Mutating a nanobody against a trypanosomatid ubiquitin-conjugating enzyme

A methionine on a helix, with small alanine and threonine side chains nearby, marks the site considered here on a putative ubiquitin-conjugating enzyme from Trypanosomatidae. The binder is a nanobody. None of its variants has been made or tested, and all structures and binding effects are predictions.

Target sequence: MSVRTVRRANMDFARLTELAKSGSPTIRAVDMADENGATDHGDAFHWRVRVMPPAESIYHGTTYDILFTLSREDYPFKPPAVRVLTRIFNPMVSEDGAVCEGLLHNDDWKPTTPVPDVVAHVVKAIFVDYKIYAVLNERAAGVMATATPEEFKKHVQRTRASDARA

Starting nanobody: QVQLQESGGGLVQPGGSLRLSCAASGGDSSEYFLSWVRQAPGEGREWVSSILNPGGNKFYADSVKGRFTIARDNVKNTLYLLMDSLKSDDTAVYYCAKAEIRPGGGSTLHWGQGTQVTVSS

The two are predicted to dock like this:
């Protein structure tokens, strides 16, 4: 693990922290975490980002914790892996919080991409645009395919309410 | 405007096979699900299977997995449901549906008229 990779990870974390402190409407909190999202012994290669989905999103009104895991060997040349820690009813997010690698691992990833833009892209893809690269939650996809928006929103709210973690 | 017309329903004995077709046209979204949904007498609608556009990912309800196959002919814009090993529990009206995915999480849902499938000994 190079000194440059560690330095870049810390710089990017600090940038996200500045956004949260400056009153970002989307990025509400940022913590160093471990591989499971716990903050007791976190490091610069695991970012737990608490987001408020944009106002146009059916998910708006509650926060979601997203774990970004950086490659110790290859960051920033390899994008972060993404996992949703908060329970979510979404076709692209498995019951375990897994997200398709294609969300960030595509031809558009550039090591020079500003980290706020990385987080914004992830938030838009999960909560707004619904460009479904893979179905990782078939039940959620089936409901989205056959229910009214109001019915789908009830599933979203019920699932989120079942996650009592703060 | 989205138009959906089903065909291919009928009467079949248990263990038999049927192929449903749905001619699908219209719509203003490039991102959507095409789906089969069924409704047995006195019951609510039950999702059966969908195919996602773009990408063509296919997925199935547990009750039909391994017995039903969803397919699409992109040239003819026709959705198919190949039903094998039919059981009496599969008796229902089968609807073709299109859910146009909208920004912000939700869809505009369009339905066909339905085609009756009856599995009876």
């Amino acid at each position: 693990m190079s000194v440059r990779t560690v330095r870049r990870a810390n710089m990017d974390f600090a940038r996200l922290t500045e956004l949260a402190k400056s009153g970002s409407p989307t990025i509400r909190a940022v913590d160093m975490a471990d591989e499971n999202g716990a903050t007791d012994h976190g490091d610069a290669f695991h970012w737990r980002v608490r987001v408020m989905p944009p106002a146009e999103s059916i998910y708006h009104g509650t926060t979601y914790d997203i774990l970004f895991t950086l490659s110790r060997e290859d960051y920033p040349f390899k994008p972060p892996a993404v996992r949703v820690l908060t329970r979510i009813f979404n076709p692209m997010v498995s019951e375990d919080g897994a997200v398709c690698e294609g969300l960030l691992h595509n031809d558009d990833w550039k090591p020079t991409t500003p980290v706020p833009d990385v987080v914004a892209h992830v938030v838009k893809a999960i909560f707004v645009d619904y460009k479904i690269y893979a179905v990782l939650n078939e039940r959620a996809a089936g409901v989205m395919a056959t229910a009214t928006p109001e019915e789908f929103k009830k599933h979203v709210q019920r699932t989120r309410a079942s996650d009592a973690r703060a | 405007q989205v138009q959906l017309q089903e065909s291919g329903g009928g009467l079949v004995q248990p263990g038999g096979s049927l192929r449903l077709s749905c001619a699908a046209s219209g719509g203003d979204s490039s991102e959507y699900f095409l789906s089969w949904v069924r409704q047995a007498p006195g019951e609510g609608r039950e999702w059966v299977s969908s195919i996602l556009n773009p990408g063509g990912n296919k997925f199935y309800a547990d009750s039909v997995k391994g017995r039903f196959t969803i397919a699409r002919d992109n040239v003819k814009n026709t959705l198919y449901l190949l039903m094998d090993s039919l059981k009496s529990d599969d008796t229902a009206v089968y609807y073709c549906a299109k859910a146009e995915i909208r920004p912000g999480g939700g869809s505009t849902l369009h339905w066909g008229q339905g085609t009756q499938v009856t599995v009876s000994s």

Numbering runs sequentially along each chain, without an antibody scheme. The methionine is target M144, and binder F33 rests against it and against target I132, A141 and A145. Binder V37, W47 and L109 meet target T146, while binder K65 forms a salt bridge with target E138. Each round mutates the reference, meaning the best design so far, beginning with this nanobody.

Round 1 tries L109F in CDR3, and the predicted outcome is a large loss of target engagement. The leucine lies against target T146 and A147, whereas the variant cannot be placed reliably. A rigid ring may fit poorly there.

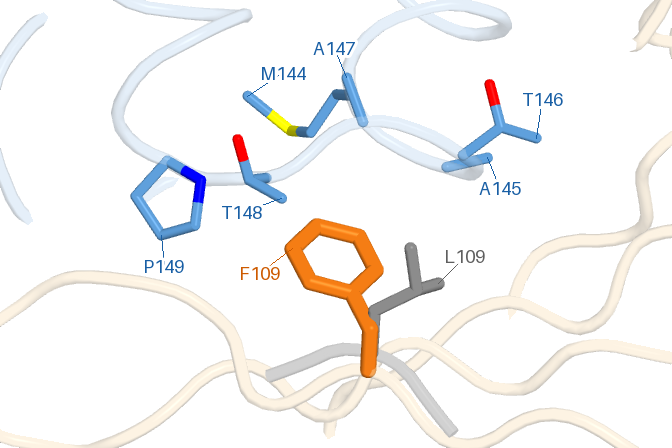
L109F laid onto the earlier pose, with the old side chain gray, the new one orange and target residues, including T146 and A147, blue. Each close-up shows one of several predicted models, with close polar atoms joined by dashes; the text counts only contacts that most of the models share.

In round 2, the complex bearing G105M in CDR3 is likely about as tight as the reference. Glycine only grazes target I58, V128 and Y130, and methionine only grazes Y130. The added side chain finds little to hold and is not kept.

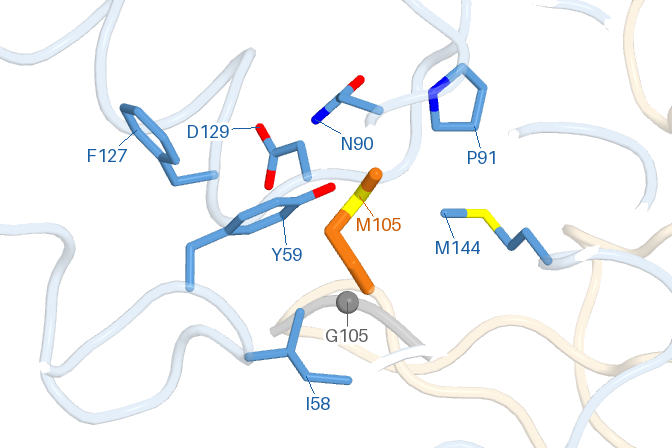
G105M near target I58, F127 and M144.

In round 3, predicted binding strength for E31T in CDR1 is higher than for the reference. Glutamate lies against target K131, while threonine just brushes Y130 and I132. Binder I101 gains contact with target M144, so the benefit may be indirect. This variant becomes the reference.

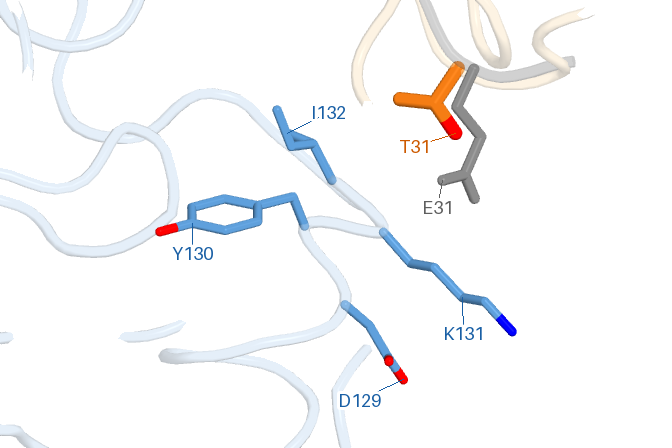
E31T beside target Y130, K131 and I132.

Round 4 tries T31W, and the computed result is a loss. Tryptophan makes fuller contact than threonine, reaching target K131, I132 and Y133, but binder I101 leaves target M144. A small residue at 31 may let the rest of the interface settle better, and T31 stays.

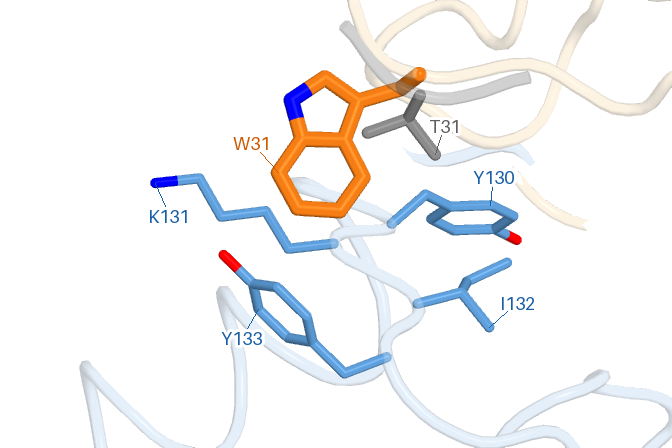
T31W beside target K131, I132 and Y133.

In round 5, the complex bearing F59K/L109Q is likely far looser than the reference. Binder F59 in CDR2 covers target V135, E138 and A141, and L109 meets target T146 and A147. The polar replacements yield no dependable placement, perhaps because these patches need nonpolar cover. Both are dropped.

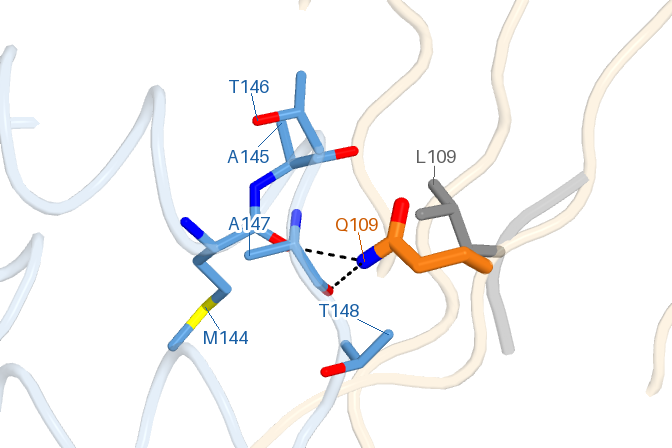
L109Q near target T146 and A147.

In round 6, modelled binding for N57I/A99V is far weaker. In CDR2, asparagine's contact and hydrogen bond with target V135 give way to isoleucine touching A134. In CDR3, valine still meets target A145, whose backbone gains a hydrogen bond from binder S35. However, binder F33 loses target A141 and binder L109 loses target A147, suggesting an unfavorable shift. The reference stands.

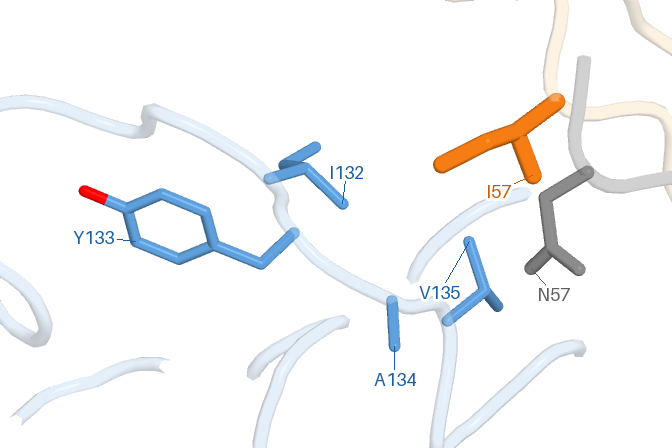
N57I beside target A134 and V135.

Round 7 brings F33Y/I101N, with a large predicted loss. In the reference, binder F33 and I101 both touch target M144, and I101 also reaches target Y130. The variant has no convincing pose and is discarded. Added polarity may be costly on this hydrophobic patch.

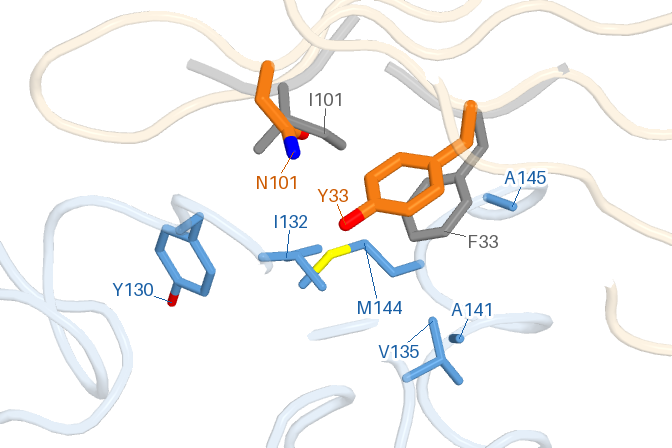
F33Y/I101N laid onto the earlier pose, near target Y130, I132 and M144.

In round 8, the complex bearing F33Y/I101V is likely far looser. Valine retains target Y130 and M144, and binder R102 gains target P149, but tyrosine lacks phenylalanine's contact with target I132. Its hydroxyl is a suspect in this round and the previous one, although F33Y is not isolated. Neither mutation is kept.

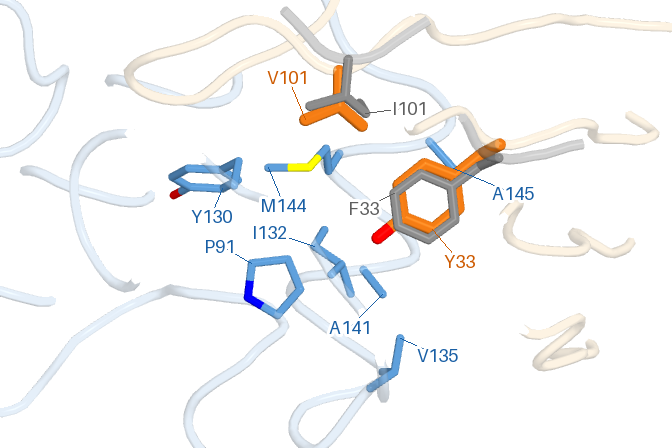
F33Y/I101V with target Y130, I132, A141 and M144.

In round 9, expected binding strength for F33V/L52V/G104A is far below the reference, which stays. No reliable pose emerges. The valines shorten side chains that touch target I132, and alanine replaces a glycine whose backbone bonds to that of target V128. Lost packing or a constrained loop could each be responsible.

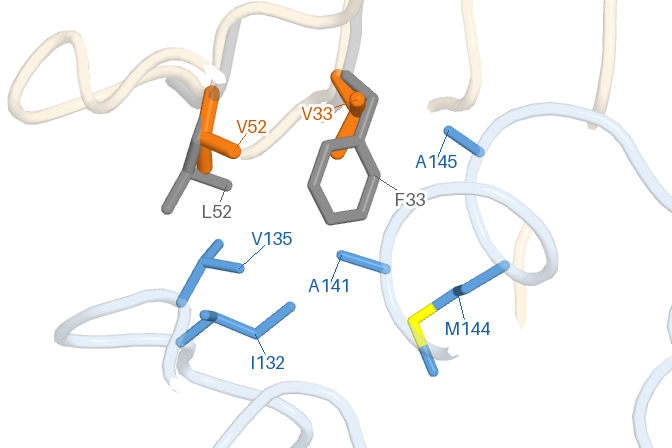
F33V/L52V laid onto the earlier pose, near target I132, A141 and M144.

Round 10 tries G55N/S107W, and predicted engagement improves. In CDR2, asparagine hydrogen-bonds to the backbone of target I132 and Y133, where glycine has no steady partner. In CDR3, serine merely skims target A147 and P149, but tryptophan nestles among I58, Y130, M144, T148, P149 and F152, and bonds to the backbone of M144 and A147. Together these gains apparently outweigh binder I101 losing target M144 and binder G104 losing its bond to target V128. Both mutations enter the reference.

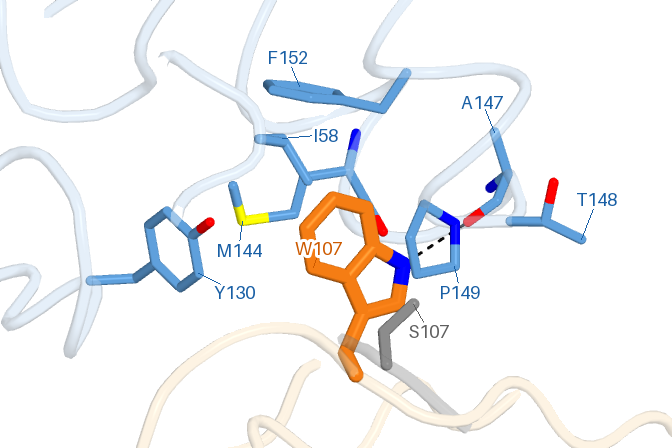
S107W among target I58, Y130, M144 and F152.

In round 11, the complex bearing W107F is likely far looser. Phenylalanine touches target M144, A147, T148, P149 and F152, but loses I58, Y130 and the hydrogen bonds. The smaller ring, which lacks the indole NH, probably leaves this pocket underused. W107 stays.

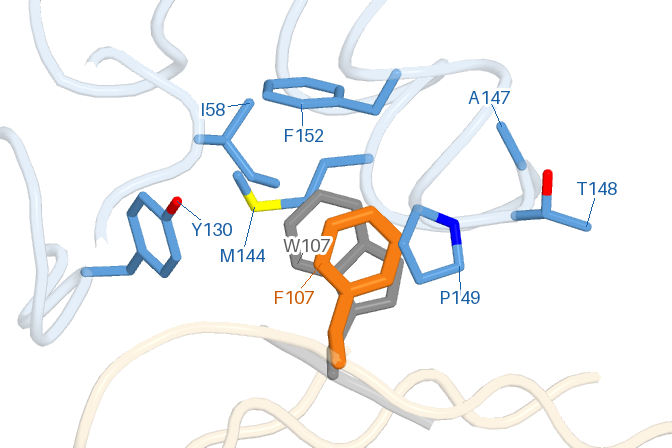
W107F with target I58, Y130, M144 and P149.

In round 12, computed binding for F59R/W107F is far weaker, and the pair is rejected. With no trustworthy pose, contacts cannot explain the result. W107F is already costly alone, so the effect of an arginine near target E138 remains unknown.

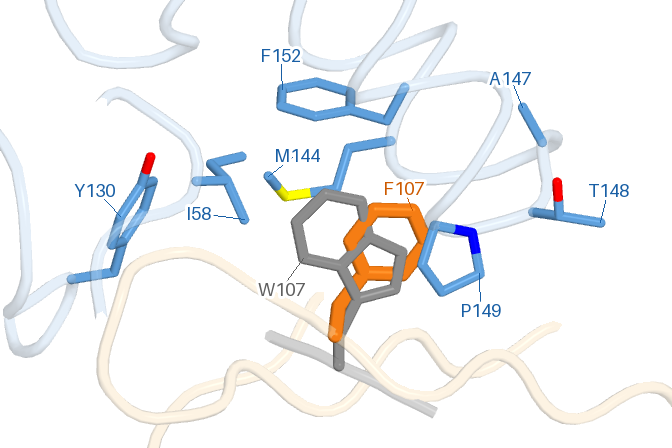
W107F near target M144, P149 and F152.

Round 13 tries N57L/F59W/A99F, and the predicted outcome is a large loss. The original residues lie against target V135, E138, A141 and A145, while the variant finds no settled position. Crowding is plausible, particularly where a ring replaces alanine, but the causes cannot be separated. The reference is unchanged.

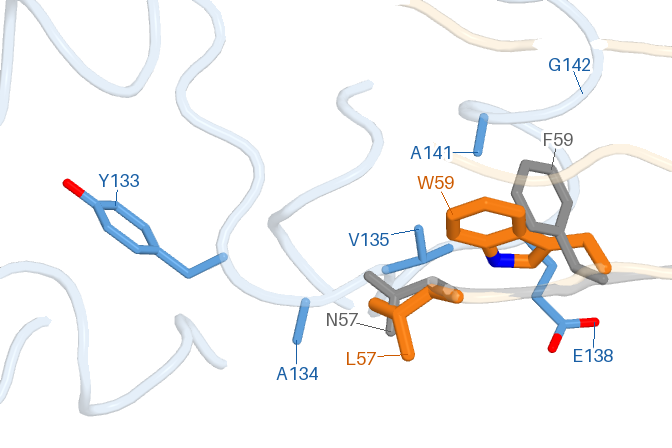
N57L/F59W laid onto the earlier pose, near target V135, E138 and A141.

In round 14, the complex bearing N57Y/G106F/W107F is likely tighter, and it becomes the reference. Tyrosine keeps target V135 and adds packing and a hydrogen bond with E138. Binder F106 leans on target I58, where glycine only skims Y130 and P149. Binder T31, I101 and G104 gain target I132, M144 and I58 respectively, although binder F59 loses target V135 and the K65 salt bridge goes. Binder F107 gives up the same contacts as in round 11, so its companions appear to compensate, perhaps with F106 taking over target I58.

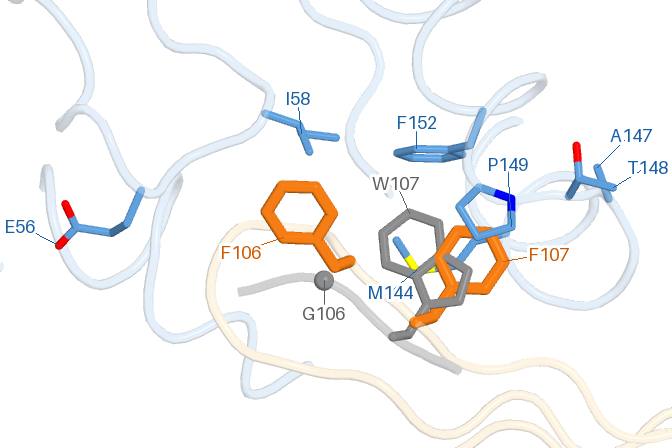
G106F/W107F among target I58, M144, P149 and F152.

In round 15, predicted binding strength for N55G/F106G is far lower. Binder position 55 loses its hydrogen bond to the backbone of target Y133, position 106 scarcely reaches target I58, and T31 parts from target I132. At least one of the removed side chains seems important, and both are retained.

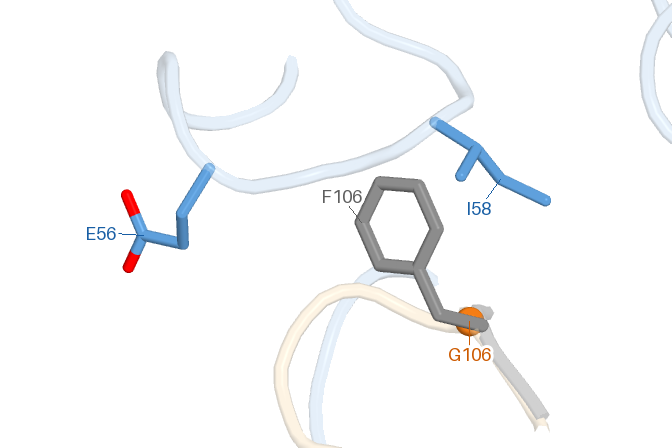
F106G beside target E56 and I58.

Round 16 tries F59M/F106Q, with a modelled loss of engagement. Methionine preserves the contacts with target E138 and A141, but glutamine lets go of I58. Binder V37 also loses target T146, and binder F107 loses target M144. This points toward position 106 without proving it, and neither mutation is kept.

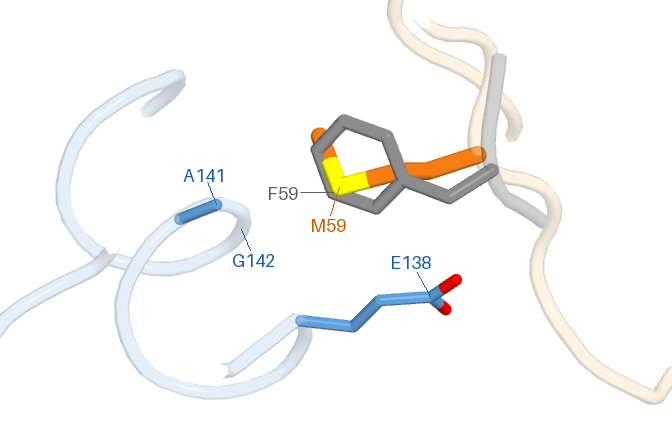
F59M beside target E138, A141 and G142.

In round 17, the complex bearing N53S in CDR2 is likely little different from the reference. Neither asparagine nor serine touches the target consistently, which fits a neutral result. N53 stays.

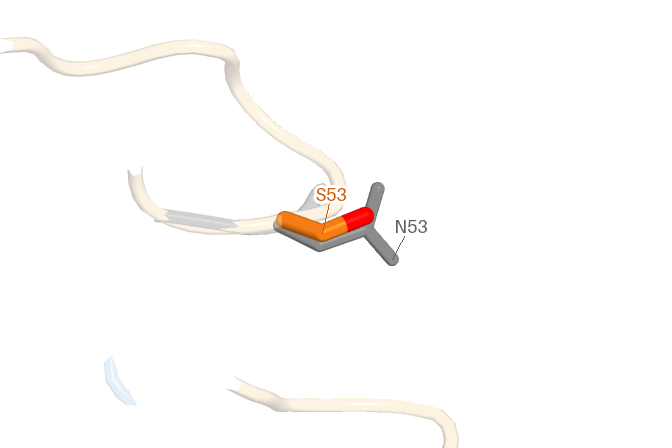
N53S, with no target residue close enough to draw.

The best design overall comes from round 14. It carries E31T/G55N/N57Y/G106F/S107F and is predicted to bind far better than the starting nanobody, with a confidently modelled interface.

Final nanobody: QVQLQESGGGLVQPGGSLRLSCAASGGDSSTYFLSWVRQAPGEGREWVSSILNPNGYKFYADSVKGRFTIARDNVKNTLYLLMDSLKSDDTAVYYCAKAEIRPGGFFTLHWGQGTQVTVSS

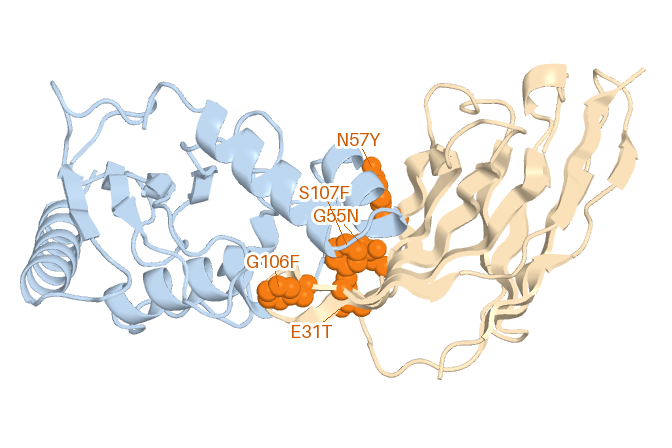
The final complex, with the target pale blue, the binder pale orange and side chains that differ from the start as orange spheres.

The predictions favor hydrophobic cover around target M144 and I132, supplied by binder F33, L52 and I101. They also favor aromatic CDR3 residues spanning target I58 to P149 and F152: either W107, or F107 in the company of F106 and Y57. In CDR2, the preferred design offers hydrogen bonds from N55 to the backbone of target Y133 and from Y57 to target E138, though both arrive alongside other mutations. It keeps a small threonine at 31, along with F59, A99 and G104, and covers target T146 with binder V37, W47 and L109.

The predictions argue against tryptophan at binder position 31, phenylalanine at 109, and shrinking W107 without compensation. More tentatively, because the evidence comes from combined mutations, they disfavor added polarity at 33, 101, 106 and 109, positive charge at 59, and extra bulk at 99.